# Reading a minibinder interface, edit by edit

The target is a DUF2231 domain-containing protein from Micrococcales: MTAHPVLASLDRLETSRMLAPVADALRRASEAVTSDVRVRELLQGSHLGHPMHAALAMLPVGAWASSVLLAGPRHGAGARRLLRTAVLATPVVAVTGLADARRLDARRRRVAVVHVACNLVASTLGAAALARTSPGQHPGRVASLGGFAVLMAGGFLGGHLSARIGAPPPPRGAGAAEERPLGRLVSAQDDDDD

The starting design is a 90-residue minibinder: MKKKETEKALDKILEIFVKVLPDSDDPEDLELFKEFFYDLMNGDPDSAEEKLKKIMKNDKDGNLFALFIKPTFYFYMFFYDFFKFYYKKS

Predicted complex (target, then binder):
Amino acid sequence: MTAHPVLASLDRLETSRMLAPVADALRRASEAVTSDVRVRELLQGSHLGHPMHAALAMLPVGAWASSVLLAGPRHGAGARRLLRTAVLATPVVAVTGLADARRLDARRRRVAVVHVACNLVASTLGAAALARTSPGQHPGRVASLGGFAVLMAGGFLGGHLSARIGAPPPPRGAGAAEERPLGRLVSAQDDDDD
Amino acid sequence: MKKKETEKALDKILEIFVKVLPDSDDPEDLELFKEFFYDLMNGDPDSAEEKLKKIMKNDKDGNLFALFIKPTFYFYMFFYDFFKFYYKKS
């Protein structure tokens, strides 16, 4: 029997020659945004010891999920506010994800390109859902549900990446006597590790 | 950047989020939400659920903040358990 279809699909993404140049552009953008070590440590969550992107990502996902779950005619305004907030929060959360992209190896960065594309498509559908109905009404249902489905697919890819990336690097200088040897045990696939 | 500066930035993001999304003016709800968020971030869902329950008691029917925080908690738990289980078996 062949391997699990999800794993086979991930392997295709990870080895895609078509995604390689886009993944390299994503790496370069990540390096530009995080060129200042203080910005890098903030966006990656180094001082918290927990990935900032994963933590913040629950906010737009929760807001969109709540929008979808609010059924019935009396909840239209609430569902709109929740979806609007999810769409508006996404760029802020996306910046923290971009900061983490340099921590991925080349194979996972190709998956990250698809993850970003999913989030862009979802955001576009969310914006469309908001634009197609009046205040007080539920967001356009086809676009909102379709956008949420795409967001969940992107969320699966994000979880896959998060499992590979692990905890952020400790901040420079803090607790230097307890810091691990230079980078060889953390994100060893990317030689941009500072 | 030091830990306190990072926490200030995160707290500001959470304050903006609460102001935009749930439209809550109650300072206790803001503090409970921050504690809830930090509990989830630190992997303490039992403590986060205690904060969720307090928010649900303070904000009765029709409050958008209460309607937001409960699904957020359960989707967080779904993803947390799914990936913990999935990668533990892998």

The site is largely helical and nonpolar, with histidines and arginines along its borders. All structures and binding changes here are computed, not measured. Each mutant is compared with the template, the best design so far.

## 1. L64F

Binder Leu64, in helix 4, rests against target Gly78, Arg81 and Leu82. How would you characterise the impact of L64F on the bound state?

Prediction: It is destabilised. Phe64 keeps only target Leu82, so the rigid ring may fit less well than leucine.

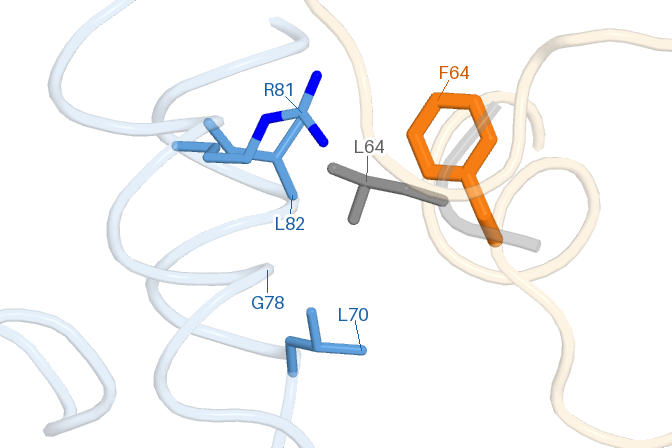
L64F beside target Leu70, Gly78, Arg81 and Leu82, with the old side chain gray, the new orange and the target blue. Only one of the repeated predictions is pictured each time, with dashes for its possible hydrogen bonds; the description keeps to bonds found in a majority of the models.

## 2. E7M

Binder Glu7, in helix 1, grazes target Leu48. Relative to the template, would E7M be expected to raise or lower binding?

Prediction: Lower it sharply, most likely. No reliable bound arrangement emerges, which so slight a contact does not explain.

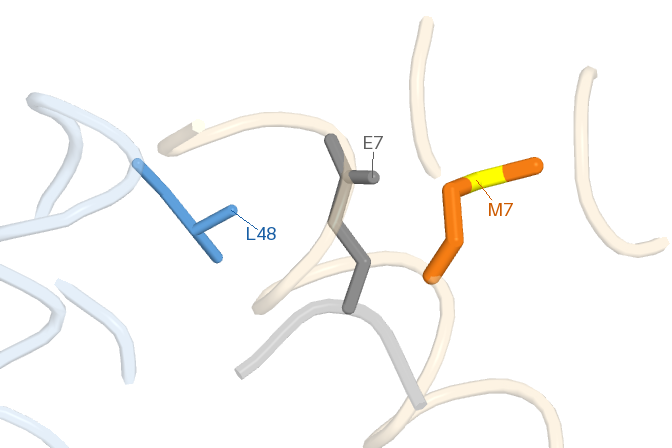
E7M, laid onto the template's pose, near target Leu48.

## 3. L21Y

Binder Leu21, in a loop, lies against target Leu82 and Thr85. Could L21Y weaken the interaction?

Prediction: Yes, it likely weakens it greatly. The binder's placement becomes uncertain, perhaps because tyrosine is too bulky or polar here.

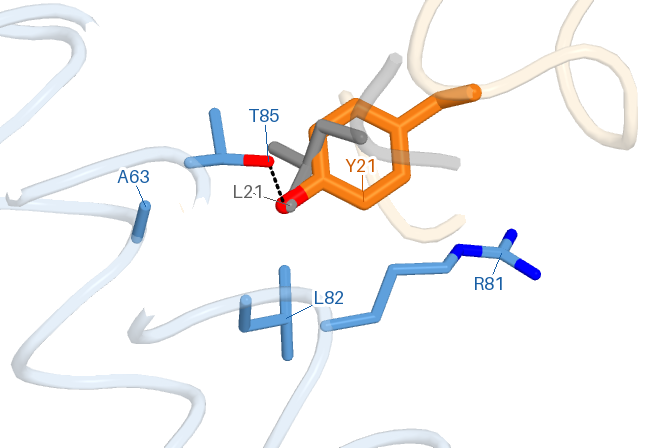
L21Y with target Ala63, Arg81, Leu82 and Thr85.

## 4. F33M

Binder Phe33, in helix 2, just brushes target Leu59. Is binding lower or higher after F33M?

Prediction: Much lower, with no dependable model of the complex. The faint contact cannot account for this; the ring may support the binder's own fold.

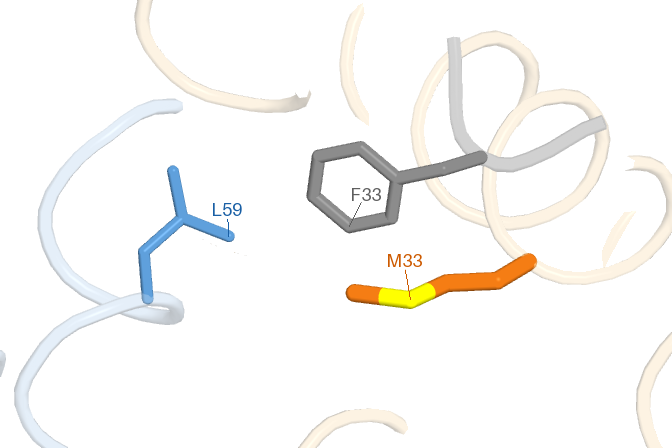
F33M near target Leu59.

## 5. F37S

Binder Phe37, in helix 2, covers target Ala55, Leu56, Met58 and Leu59. What does F37S do to the bound state?

Prediction: It is strongly destabilised, and no convincing docking remains. Small, polar serine probably leaves this hydrophobic patch unfilled.

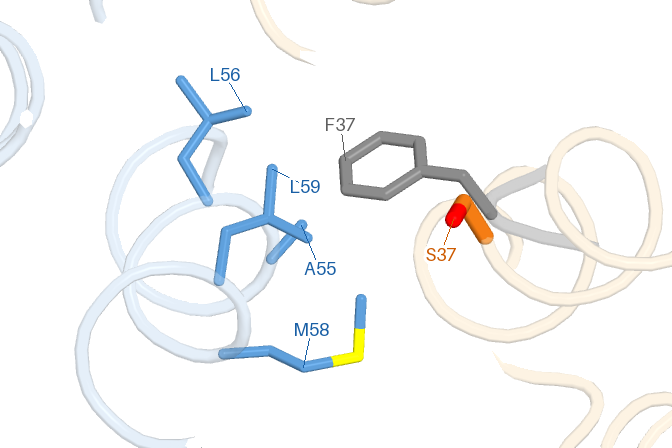
F37S with target Ala55, Leu56, Met58 and Leu59.

## 6. F17Y

Binder Phe17, in helix 1, touches target Leu59 and Thr85. Would F17Y be expected to raise or lower binding?

Prediction: Lower it, most likely. Tyr17 keeps both partners and hydrogen-bonds to the Leu59 backbone, but binder Leu64, Thr72 and Phe79 each lose a contact. Accommodating the hydroxyl may unsettle helix 4.

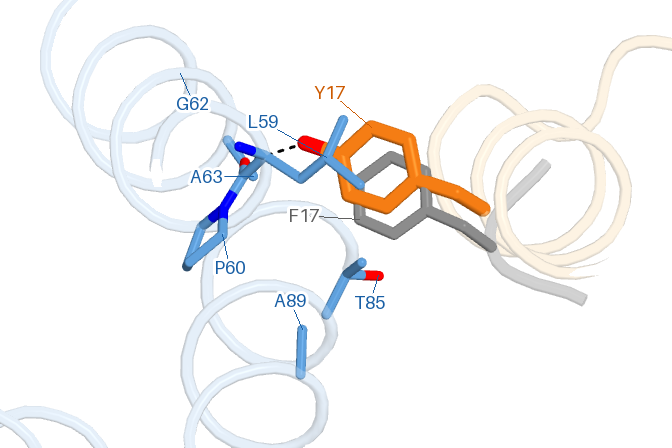
F17Y among target Leu59, Pro60, Gly62, Ala63, Thr85 and Ala89.

## 7. F68R

Binder Phe68, in helix 4, sits on target Gly62, Ala63 and Leu82, with a backbone hydrogen bond involving target Ser66. Could F68R weaken the interaction?

Prediction: Yes, probably severely. The model finds no trustworthy binding position, plausibly because burying a charge on this nonpolar surface is costly.

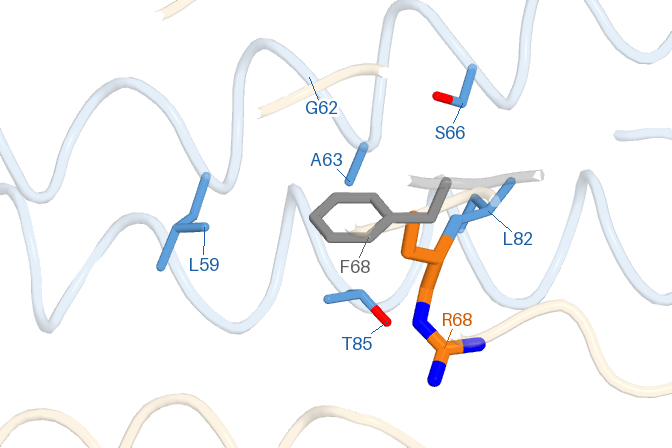
F68R with target Leu59, Gly62, Ala63, Ser66, Leu82 and Thr85.

## 8. M1Y+V20W+F37Y

Binder Met1, at the chain's start, meets target Leu42 and His47. Binder Val20, in helix 1, meets target Arg81 and Thr85, while Phe37 covers the patch around target Leu56. Is binding lower or higher after M1Y+V20W+F37Y?

Prediction: Lower. Tyr1 trades target Leu42 for Arg38, and Trp20 adds target Leu88 and Ala89. Tyr37 hydrogen-bonds to the target backbone at Ala55 and Leu56 but stops packing against Leu56. Polarity may be unwelcome there, though no single edit can be blamed.

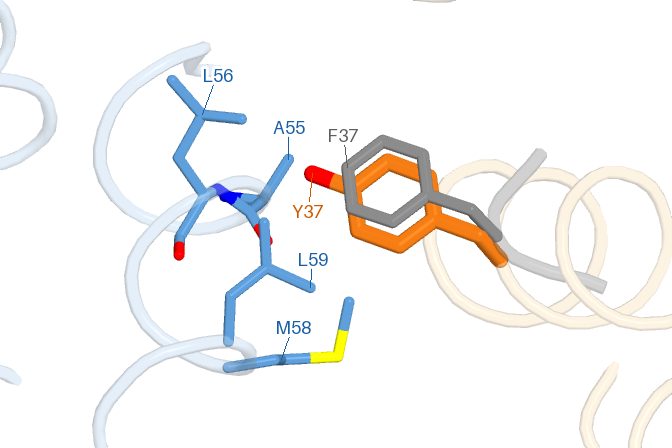
F37Y with target Ala55, Leu56, Met58 and Leu59.

## 9. N42K

Binder Asn42, in helix 2, has no lasting target contact. How would you characterise the impact of N42K on the bound state?

Prediction: It is stabilised. Lys42 lies against target His50, and binder Phe79 gains target Gly155. Lysine's longer reach probably extends the interface. N42K enters the template.

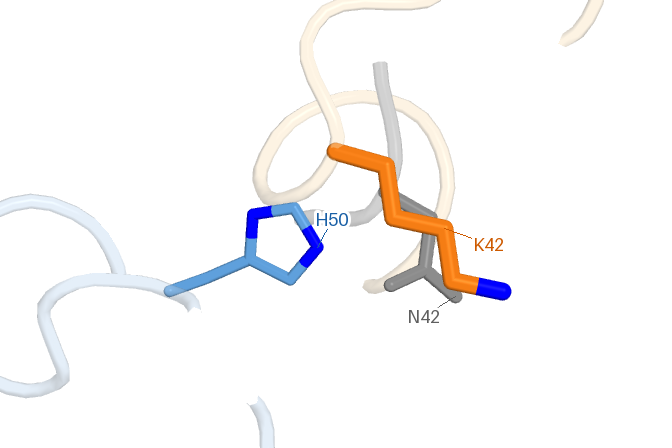
N42K beside target His50.

## 10. I13F

Binder Ile13, in helix 1, scarcely reaches target Leu56. Relative to the template, would I13F be expected to raise or lower binding?

Prediction: Raise it, most likely. Phe13 packs against target Leu56 and Val92, apparently filling spare hydrophobic space, although binder Leu21 loses its hold on target Leu82. I13F is carried forward.

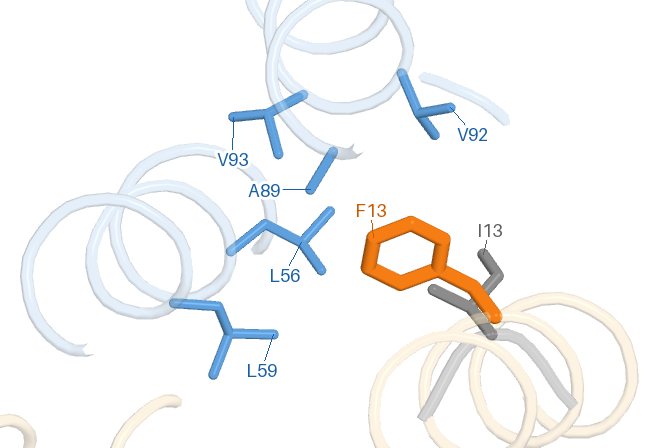
I13F among target Leu56, Leu59, Ala89, Val92 and Val93.

## 11. L64K

Binder Leu64 now touches target Gly78 and Leu82. Could L64K weaken the interaction?

Prediction: Yes, it likely does. Lys64 leaves both and merely skims target His75. Together with L64F, this suggests a preference for a branched, nonpolar side chain.

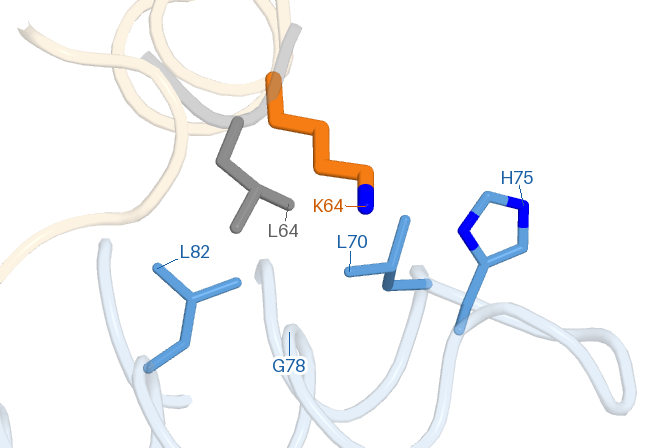
L64K with target Leu70, His75, Gly78 and Leu82.

## 12. V20E+D23G+N63L

Binder Val20 rests on target Thr85, while binder loop residues Asp23 and Asn63 make no persistent contact. Is binding lower or higher after V20E+D23G+N63L?

Prediction: Lower. Glu20 forms a salt bridge with target Arg84 and backbone hydrogen bonds involving target Arg81 and Thr85. Gly23 and Leu63 stay unengaged, yet the binder shifts and helix 4 exchanges several contacts. Altered loop shapes may be responsible, but the edits are not separated.

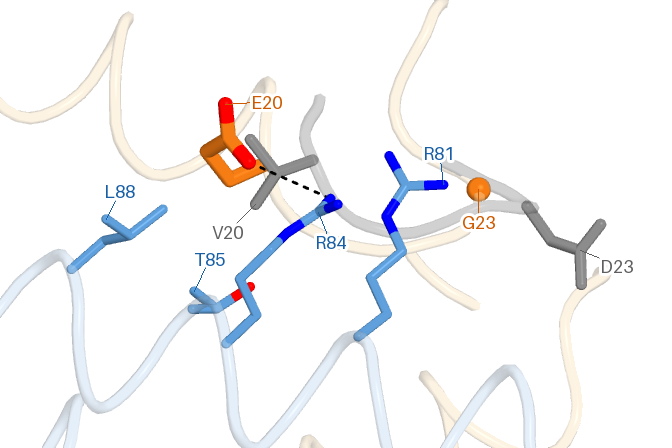
V20E and D23G with target Arg81, Arg84, Thr85 and Leu88.

## 13. F13Y+L21E+M41S

Binder Phe13 touches target Leu56 and Val92, and binder Leu21 now only grazes target Arg81, Leu82 and Thr85. Binder Met41, in helix 2, spans target Leu48, His50, Met52 and Ala55. How does F13Y+L21E+M41S affect the bound state?

Prediction: It is destabilised. Tyr13 packs more widely and hydrogen-bonds to the target Leu56 backbone, while Glu21 forms a salt bridge with target Arg81. Ser41 makes only a backbone hydrogen bond involving target His50. Losing methionine's packing may outweigh the gains, though any of the edits could contribute.

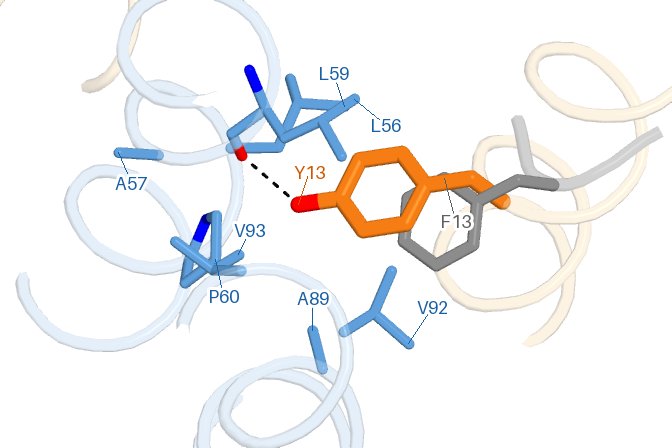
F13Y with target Leu56, Leu59, Ala89, Val92 and Val93.

## 14. F79M

Binder Phe79, in helix 4, contacts target Met58, Met152 and Gly155. Would F79M be expected to raise or lower binding?

Prediction: Lower it, most likely. Met79 holds no steady contact, suggesting that a broad ring bridges these target helices better than a flexible chain.

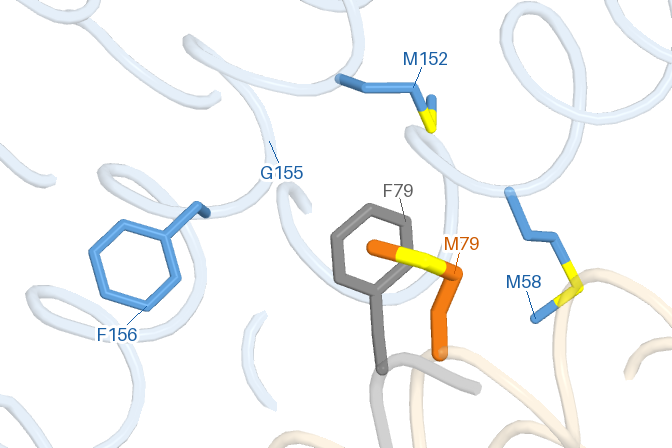
F79M with target Met58, Met152, Gly155 and Phe156.

## 15. V20E+F75L+Y86R

Binder Val20 touches target Thr85. In helix 4, binder Phe75 meets target Val61, Ala65, Phe148 and Met152, while binder Tyr86 lies on target Val6 and Leu7, hydrogen-bonding to the latter's backbone. Could V20E+F75L+Y86R weaken the interaction?

Prediction: Unlikely; it should strengthen it. Glu20 again pairs with target Arg84, Leu75 keeps target Val61 and Met152, and Arg86 hardly reaches target Leu7. Binder Pro22 and Leu64 gain target Leu82 and Leu70, respectively. The salt bridge may help, but it also appears in mutant 12, so no edit earns sole credit. All three are kept.

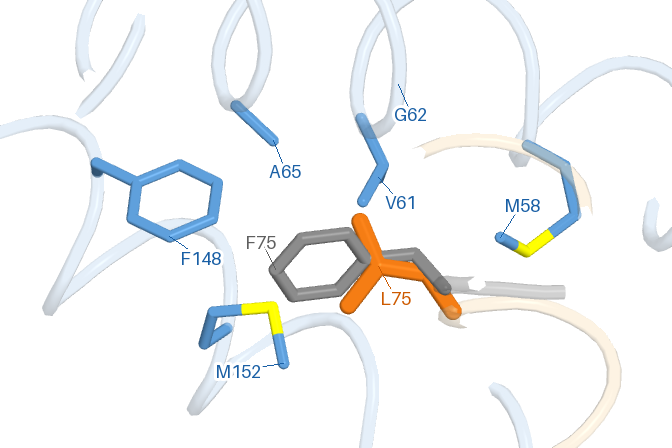
F75L with target Met58, Val61, Gly62, Ala65, Phe148 and Met152.

## The resulting design

The best design carries I13F+V20E+N42K+F75L+Y86R and is predicted to bind far better than the start, with a confidently modelled interface.

Its sequence is: MKKKETEKALDKFLEIFVKELPDSDDPEDLELFKEFFYDLMKGDPDSAEEKLKKIMKNDKDGNLFALFIKPTFYLYMFFYDFFKFRYKKS

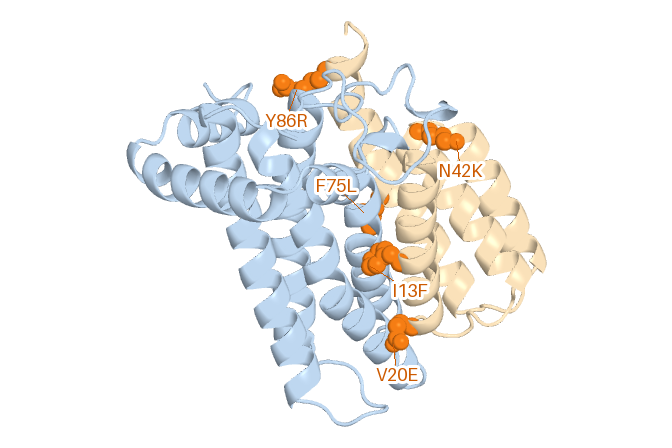
The final complex, with the target pale blue, the binder pale orange and the changed side chains as orange spheres.

## What this target wants

The predictions favor a hydrophobic centre. Phenylalanines at binder positions 13, 17 and 37 cover the surface around target Leu56 and Leu59, while those at 68 and 79 cover target Gly62 and Met152, respectively. Binder Met41 adds nonpolar packing, and binder Phe82, Phe83 and Tyr87, never varied, extend the interface from target Phe156 to Ala163.

At the edges, the predictions favor leucine at binder positions 21 and 64 and lysine at 42, beside target His50. Binder Glu20, facing target Arg84, is supported only in combination with Leu75 and Arg86.

They argue against putting charges or hydroxyls into the centre, or replacing its rings at 37 and 79 with smaller side chains. Lightly contacting residues such as binder Glu7 and Phe33 also deserve caution, and a new hydrogen bond or salt bridge does not by itself ensure better predicted binding.